Engineer: The target is alkylmercury lyase from Granulosicoccus sp., or possibly one domain of it. The site is a short strand with the loops around it and a little of a helix, and our binder is a 90-residue minibinder.

Target sequence: MLIQLLVFEGCPMAEPARENLKEALTTCGIDTFEEIDILDSKSPEELRGWGSPTILVNGQDISGHKKGGGVSCRIYNMPGGVPDVQSIVNSLRNNAQ

Starting binder: NLILEKNFTIKSNGKEKNVKIIKSREGGEIVLDFYMDGKFVMRLTIDETIEDREFIIEKEREFYSSLLKMLGFGENVELVVKESAKLVFQ

This is the structural model for those sequences.
């Protein structure tokens, strides 16, 4: 299972999303994920259209957003403006097969 | 679609920069496009179903502050307000 956190440091929602992801991973007994800085010139080109913060599980956005055309920062309609721990846990469990 | 355009001037270390913010609605999101000296810098998108207006205002301010830091405007950023607002229908 491939878990990717797409962020950039100028996005104020990046750190809260990282903390929620780490908590969800601990709950599911998963110890690794890949963090990608989408403003880094060395980042994979195919990931640069997602925006920050985005959590991909096996290449699919857990919130059901579609890939956009550019780099952006996103505020979610969830507590704290980021994907919440339970939503992440549900996605991880659905993909653990 | 209604578009709100705001322009500001900021001053830091003896340099003036013109900031333009274009606020619009796209596909269920409120979109803020930030330009500095005419060059696109970054986009902020906000889920339009969020009803907590104070939360949105707080996050916009946090984003603007973070963006300035990222662009090298650390301490002692002086806001030299040259404010204008323009409504455009498309």

Analyst: All the structures here are computed, as is every verdict on whether a mutation helps, hurts or leaves binding alone; nothing is measured. In the model, the binder's fourth strand pairs with target Cys73 to Ile75 through backbone hydrogen bonds, while its first helix lies across target Gly10, Pro12, Met13, Gly80 and Gly81. Each mutant is compared with the parent sequence, meaning the best design up to that point.

Engineer: Take I50H with E62Y. Binder Ile50, in a loop, touches target Asn77, and Glu62, in the first helix, touches target Pro12.

Analyst: The pair is a predicted loss. His50 still meets target Asn77, and Tyr62 reaches target Met13 as well as Pro12. Those contacts don't explain the drop, and neither mutation can be singled out.

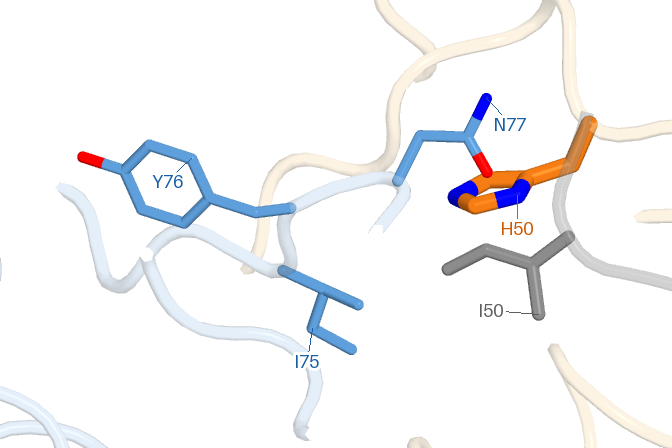
I50H near target Ile75, Tyr76 and Asn77, with the old side chain gray, the new one orange and target residues blue. The close-ups each come from a single predicted structure, whose polar contacts are dashed; the text goes by what most predictions agree on, which may be fewer bonds.

Engineer: What about R43L with F55T? Binder Arg43, on the pairing strand, lies against target Ser72 and shares a backbone hydrogen bond with Cys73. In the first helix, Phe55 rests on target Gly80 and Gly81.

Analyst: Predicted affinity is far lower, and the binder can't be placed reliably. Glycines leave their backbone exposed for a flat ring to cover, so losing the phenylalanine may matter, though R43L could contribute too.

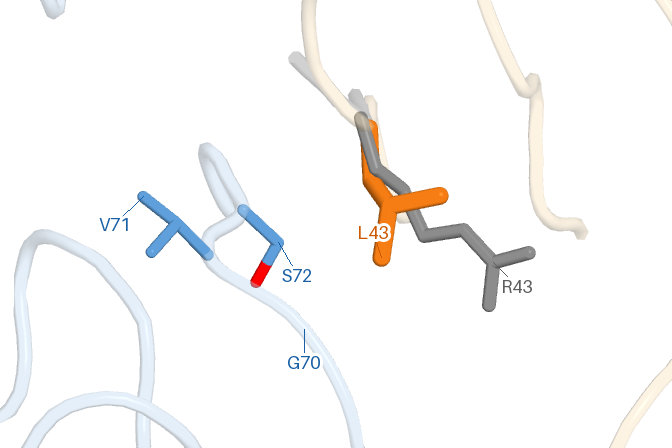
R43L beside target Gly70, Val71 and Ser72.

Engineer: And L44K with S66N? Binder Leu44 extends from the pairing strand to target Cys73 and Ile75, while Ser66 in the helix touches target Gly10.

Analyst: That mutant scores far below the parent sequence, with no dependable bound arrangement. Putting a charge against those nonpolar side chains is plausibly costly, but its effect isn't separated from that of S66N.

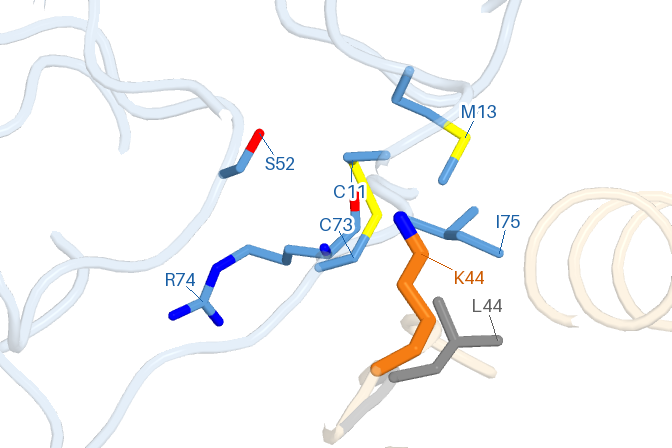
L44K laid onto the earlier design's pose, with target residues including Met13, Cys73 and Ile75.

Engineer: E62Q and F63E alter neighbours in the binder's helix. Both original residues touch target Pro12, and Phe63 also meets target Cys73.

Analyst: Predicted affinity is about the same, so the parent sequence stays. Gln62 shifts to target Met13, and Glu63 keeps the ring's partners. The binder gains contact with target Tyr76 and a hydrogen bond to Gly80, while its Met42 leaves target Phe8 and Val71. The ring seems dispensable in this combination, though these shifts may offset each other.

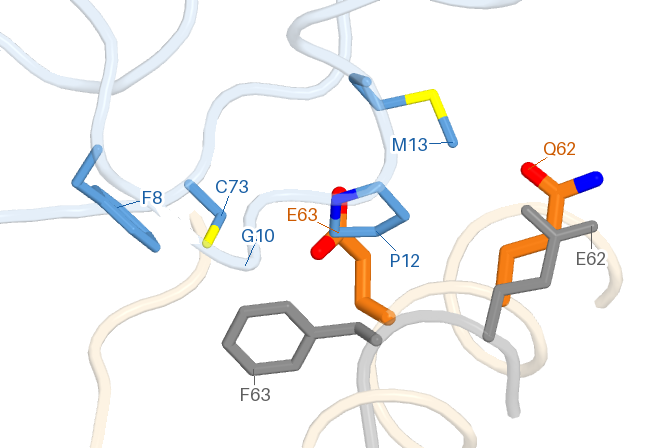
F63E and E62Q with target Phe8, Gly10, Pro12, Met13 and Cys73.

Engineer: How does I50V fare alone? It shortens the binder loop residue that touches target Asn77.

Analyst: It scores level with the parent sequence and isn't kept. Val50 still reaches Asn77, and binder Phe55 and Ile56 pick up target Met13 and Ile75, respectively. A smaller branched hydrocarbon apparently does the same job.

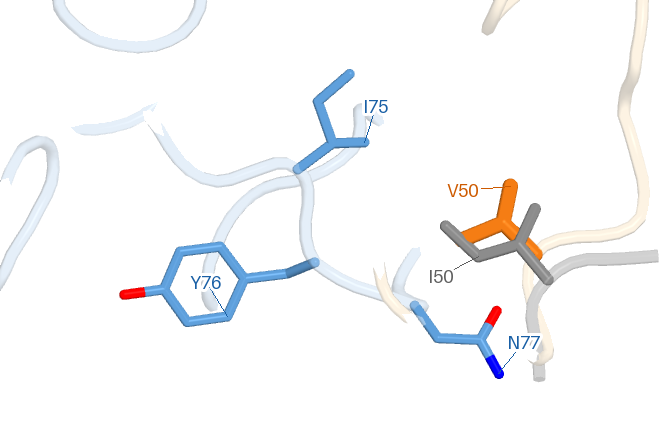
I50V next to target Ile75, Tyr76 and Asn77.

Engineer: Consider V31I with M42R. Binder Val31, on the third strand, has no lasting contact with the target. Met42, on the pairing strand, sits against target Phe8, Leu39 and Val71.

Analyst: This is a predicted gain, and both mutations enter the parent sequence. Ile31 stays off the interface. Arg42 keeps target Phe8 and hydrogen-bonds to the backbone of Glu9. Among other shifts, binder Thr45 adds a hydrogen bond to the backbone of target Cys73, and binder Glu29 loses its salt bridge to target Arg74. Arginine may suit this spot by offering a nonpolar stem and a hydrogen-donating tip, but this mutant can't apportion the credit.

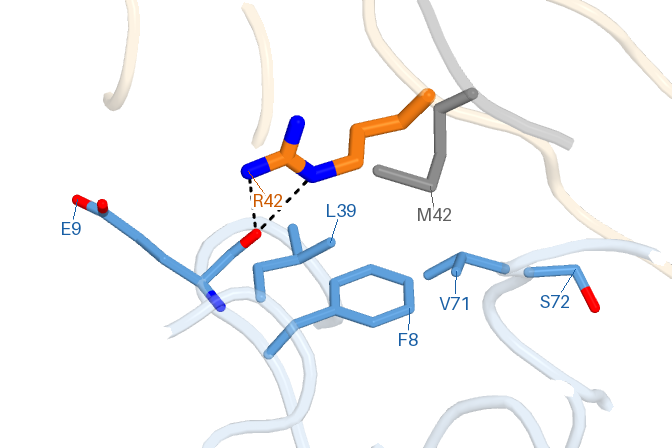
M42R among target Phe8, Glu9, Leu39, Val71 and Ser72.

Engineer: E78K reverses a charge in the binder's second helix, where Glu78 makes no consistent target contact. What happens?

Analyst: Predicted binding is essentially unchanged, and the mutation is set aside. Lys78 doesn't engage the target either, which probably explains the indifference.

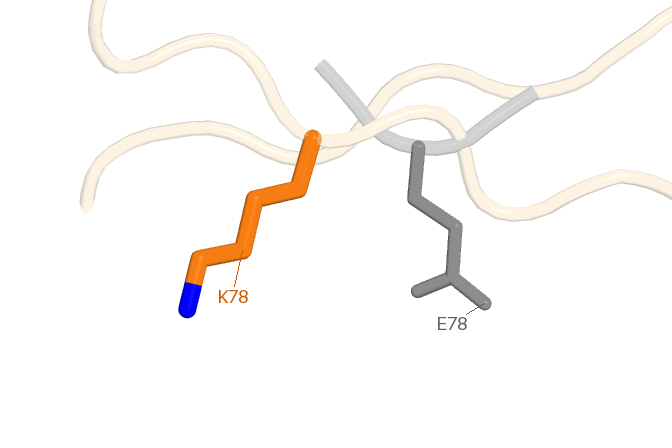
E78K, with no target residue close enough to draw.

Engineer: What does L44I do? The binder's strand leucine lies against target Cys73 and Ile75.

Analyst: It is predicted to destabilize the complex severely. Ile44 touches the same residues and binder Phe63 regains target Pro12, but neighbouring Thr45 loses its added bond to target Cys73. Branching next to the backbone may fit poorly here, although the contacts alone don't account for so large a loss.

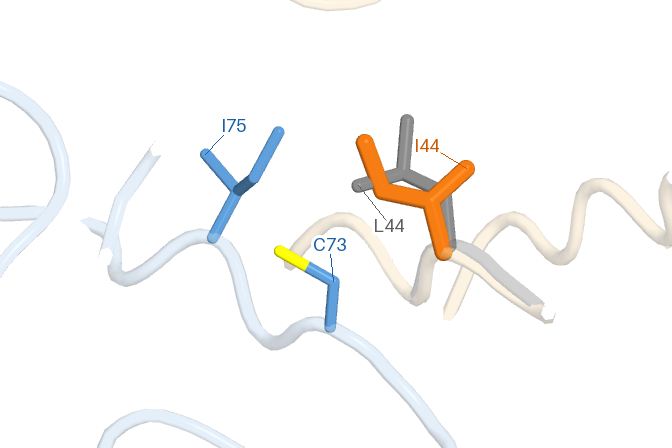
L44I against target Cys73 and Ile75.

Engineer: And L44M, replacing that same leucine over target Cys73 and Ile75?

Analyst: Predicted affinity holds about steady, and the parent sequence retains leucine. Met44 keeps both partners. The added bond from binder Thr45 disappears here too, so its loss is unlikely to explain the isoleucine result. Shape is a better candidate, since leucine and methionine are both unbranched at the first side-chain carbon.

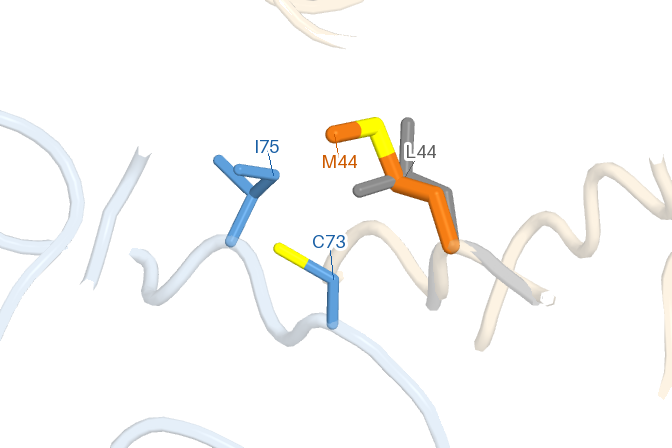
L44M against target Cys73 and Ile75.

Engineer: Now R42M with S66A. Binder Arg42 touches target Phe8 and bonds to the Glu9 backbone. In the current parent sequence, binder Ser66 hydrogen-bonds to the backbone of target Gly10 and touches Pro12.

Analyst: Together they are predicted to diminish binding. Met42 returns to target Phe8, Leu39 and Val71, while Ala66 only grazes target Gly10. Binder Leu67 and Met70 also lose contact with that loop. Neither new side chain can donate a hydrogen bond, which suggests the loop's backbone favors polar partners, though each mutation's share is unknown.

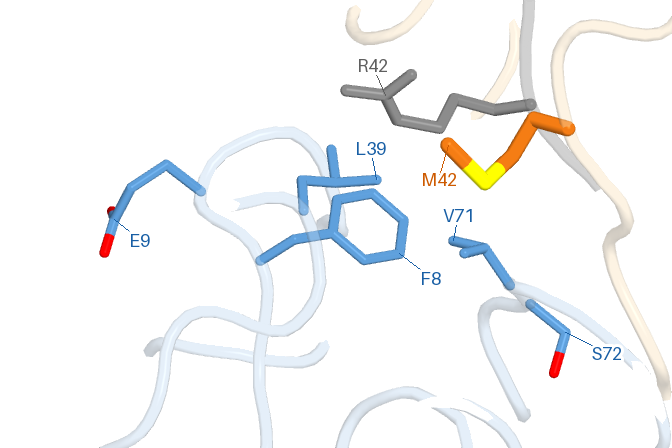
R42M among target Phe8, Glu9, Leu39, Val71 and Ser72.

Engineer: How about F55N alone? In the binder's helix, Phe55 currently covers target Ile75, Gly80 and Gly81.

Analyst: The predicted loss is large. Asn55 hardly reaches the glycines. Elsewhere, binder Arg42 and Thr45 lose hydrogen bonds, although the salt bridge to target Arg74 returns. With the mutation isolated, the likely reading is that a small polar amide can't replace a broad nonpolar ring on this surface.

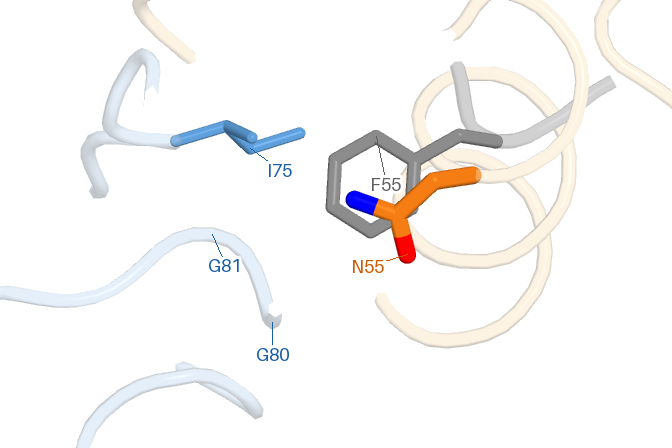
F55N facing target Ile75, Gly80 and Gly81.

Engineer: F55L comes with K59E. Binder Phe55 covers that same patch, and Lys59, a helical turn along, lies against target Met13 and Ile75.

Analyst: This mutant scores far below the parent sequence, and its placement is too uncertain to read contacts from. Leucine lacks the flat face, and glutamate shortens the lysine's nonpolar stem while reversing its charge. Either could be responsible.

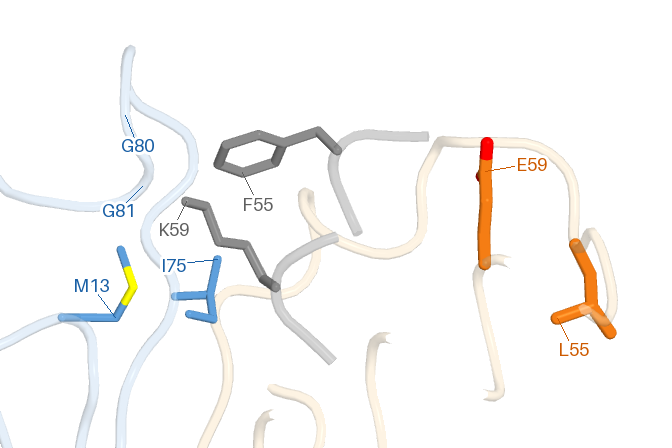
F55L and K59E laid onto the earlier design's pose, with target Met13, Ile75, Gly80 and Gly81.

Engineer: What about I50T, at the binder loop isoleucine beside target Asn77?

Analyst: Predicted affinity is much lower. Thr50 merely brushes target Tyr76 and Asn77. The binder's helix contacts rearrange, and its Arg42 and Thr45 lose hydrogen bonds. Threonine is close in shape to valine, which is tolerated in the earlier parent sequence, so polarity is a likelier cause than size.

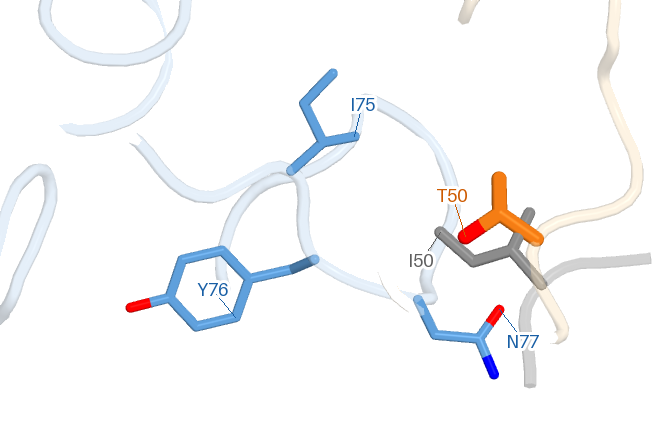
I50T next to target Ile75, Tyr76 and Asn77.

Engineer: Take T45E with F55S. Binder Thr45 pairs its backbone with target Cys73 and Ile75, and also hydrogen-bonds to Ser72 and the Cys73 backbone. Binder Phe55 covers target Ile75 and the glycines.

Analyst: They are predicted to diminish binding sharply, and no trustworthy pose emerges. Removing the ring could be enough, judging from F55N, so this says little about glutamate at binder position 45.

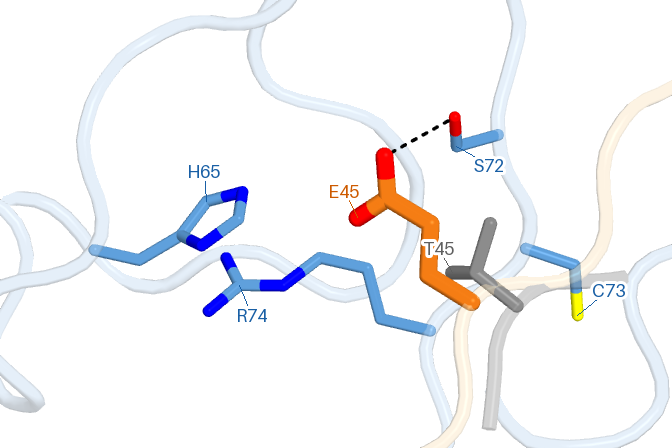
T45E near target His65, Ser72, Cys73 and Arg74.

Engineer: And K59Y by itself, where the binder's helix lysine meets target Met13 and Ile75?

Analyst: That is a large predicted loss, with no reliable placement of the binder. Perhaps a rigid ring can't fit where the flexible lysine does, or the positive charge matters. There are no contacts to settle it.

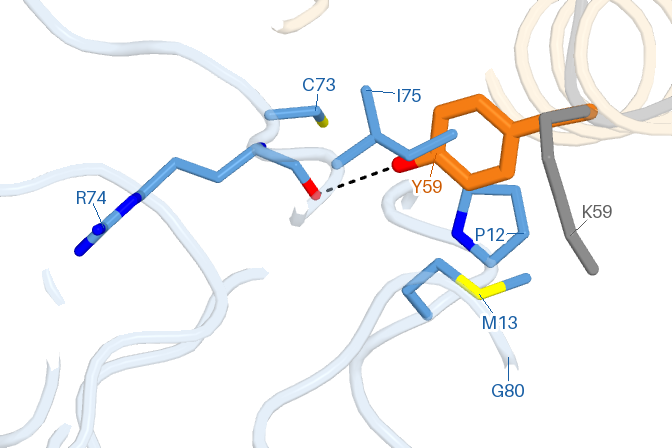
K59Y with target residues including Pro12, Met13, Ile75 and Gly80.

Engineer: How does T45L with K59W fare? Binder Thr45 bonds to target Ser72 and the paired strand, and binder Lys59 touches target Met13 and Ile75.

Analyst: The combination is predicted to destabilize the complex greatly. Leu45 preserves the backbone pairing and touches target Ser72 and Arg74, but lacks threonine's other hydrogen bonds. Trp59 spreads over target Pro12, Met13 and Ile75, while binder Phe55 loses Ile75 and binder Arg42 loses its bond to target Glu9. Bulk may be displacing useful interactions, though neither mutation is isolated.

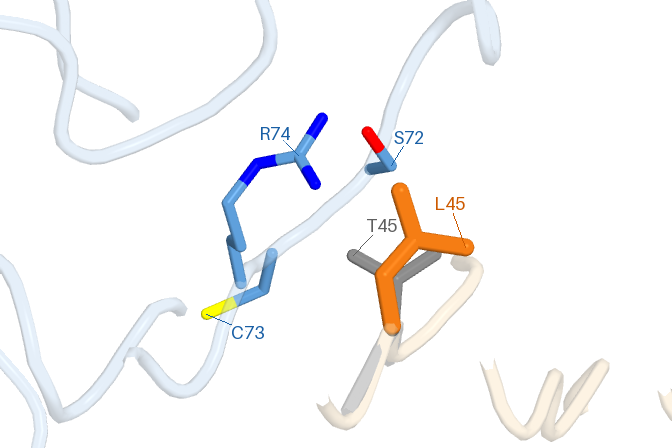
T45L beside target Ser72, Cys73 and Arg74.

Engineer: Consider D47I. Binder Asp47, on the pairing strand, makes a backbone hydrogen bond with target Ile75 and touches Asn77.

Analyst: It scores far below the parent sequence. Ile47 still touches target Asn77, but the backbone bond is gone, as is the contact between binder Ile46 and target Ile75. Binder Arg42 and Thr45 lose hydrogen bonds too. Aspartate may help this end of the strand hold the shape needed for pairing.

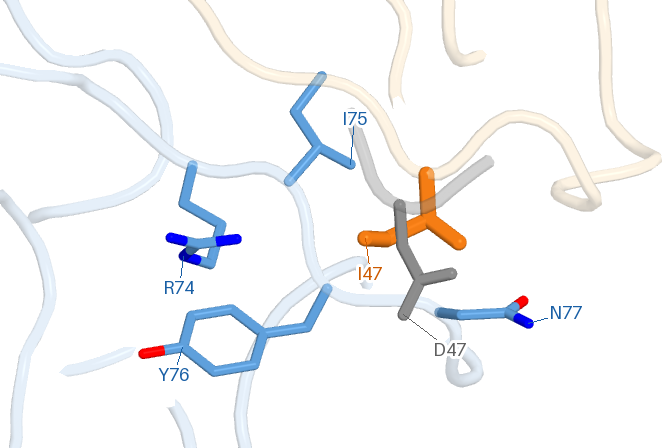
D47I alongside target Arg74, Ile75, Tyr76 and Asn77.

Engineer: What does L2N do? Leu2 sits in a loop at the start of the binder, without any persistent target contact.

Analyst: It is predicted to boost binding, and it joins the parent sequence. Asn2 also stays off the target. Elsewhere, binder Lys59 gains a hydrogen bond to the backbone of target Gly80 and binder Phe63 regains target Pro12, while binder Thr45, Phe55 and Leu67 give up contacts. Any effect is presumably indirect, and the contacts don't reveal its cause.

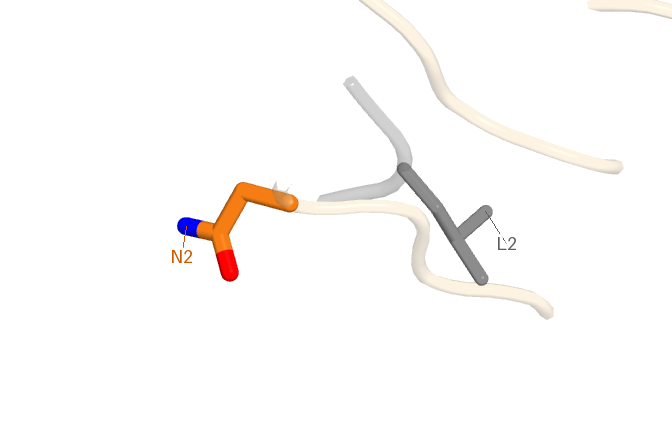
L2N, with the old binder laid onto the new pose and no target residue close enough to draw.

Engineer: And K59M with S66T? In the binder's helix, Lys59 now touches target Ile75 and bonds to the Gly80 backbone, while Ser66 bonds to the backbone of target Gly10.

Analyst: Predicted affinity is lower. Met59 lies against target Met13 and Ile75, and Thr66 against target Gly10 and Pro12, but neither makes the old hydrogen bond. Binder Phe63 also leaves target Pro12 and Cys73. The new packing may not repay those losses, though the two mutations can't be weighed separately.

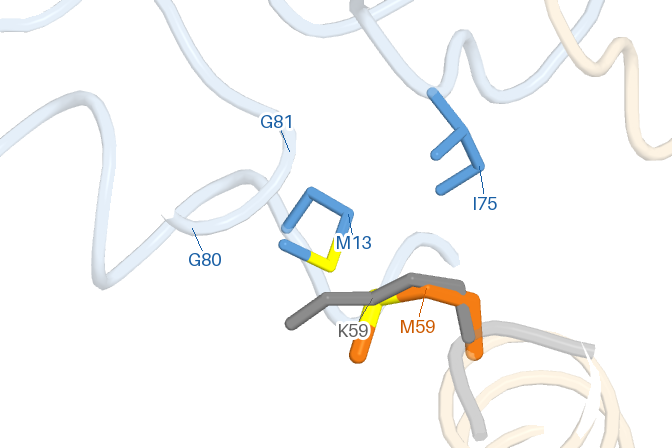
K59M near target Met13, Ile75, Gly80 and Gly81.

Engineer: Which design comes out best overall?

Analyst: The one carrying L2N, V31I and M42R. It scores far above the starting binder, and its interface is predicted with confidence. In its final model, Arg42 touches target Phe8 without the Glu9 hydrogen bond, and binder Glu29 forms the salt bridge to target Arg74, so both of those polar interactions come and go.

Final binder: NNILEKNFTIKSNGKEKNVKIIKSREGGEIILDFYMDGKFVRRLTIDETIEDREFIIEKEREFYSSLLKMLGFGENVELVVKESAKLVFQ

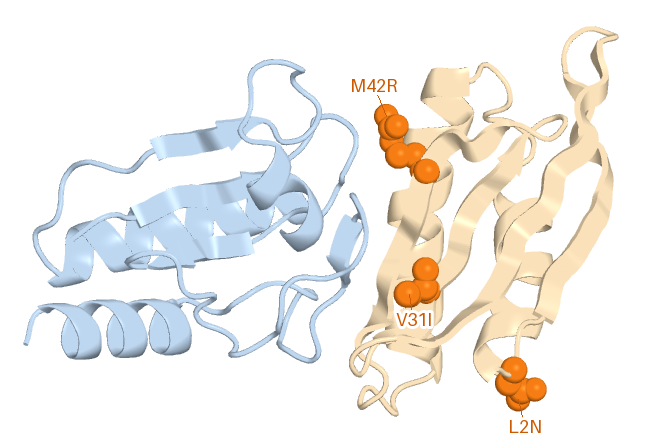
The whole final complex, with the target pale blue, the binder pale orange and the side chains changed by L2N, V31I and M42R as orange spheres.

Engineer: So what does this target want from a binder?

Analyst: The predictions favor a strand, binder residues 43 to 47, paired with the backbone of target Cys73 to Ile75. Along it, they favor leucine or methionine at 44, aspartate at 47 and probably threonine at 45, which is never changed alone. Binder position 50 suits a compact hydrocarbon, isoleucine or valine, beside target Asn77. From the helix, they favor Phe55 over target Gly80 and Gly81, and a flexible Lys59 that can cross target Ile75 and reach the Gly80 backbone. Binder Arg42 and Ser66 look useful along the target loop from Phe8 to Gly10, though that evidence comes only from paired mutations.

Binder positions 62, 63 and 78 appear to tolerate some change. The predictions argue against isoleucine at 44 or 47, a small polar residue at 50 or 55 and an aromatic ring at 59, and less certainly against a charge at 44. Matching shape and polarity at those positions seems to matter more than touching more of the target.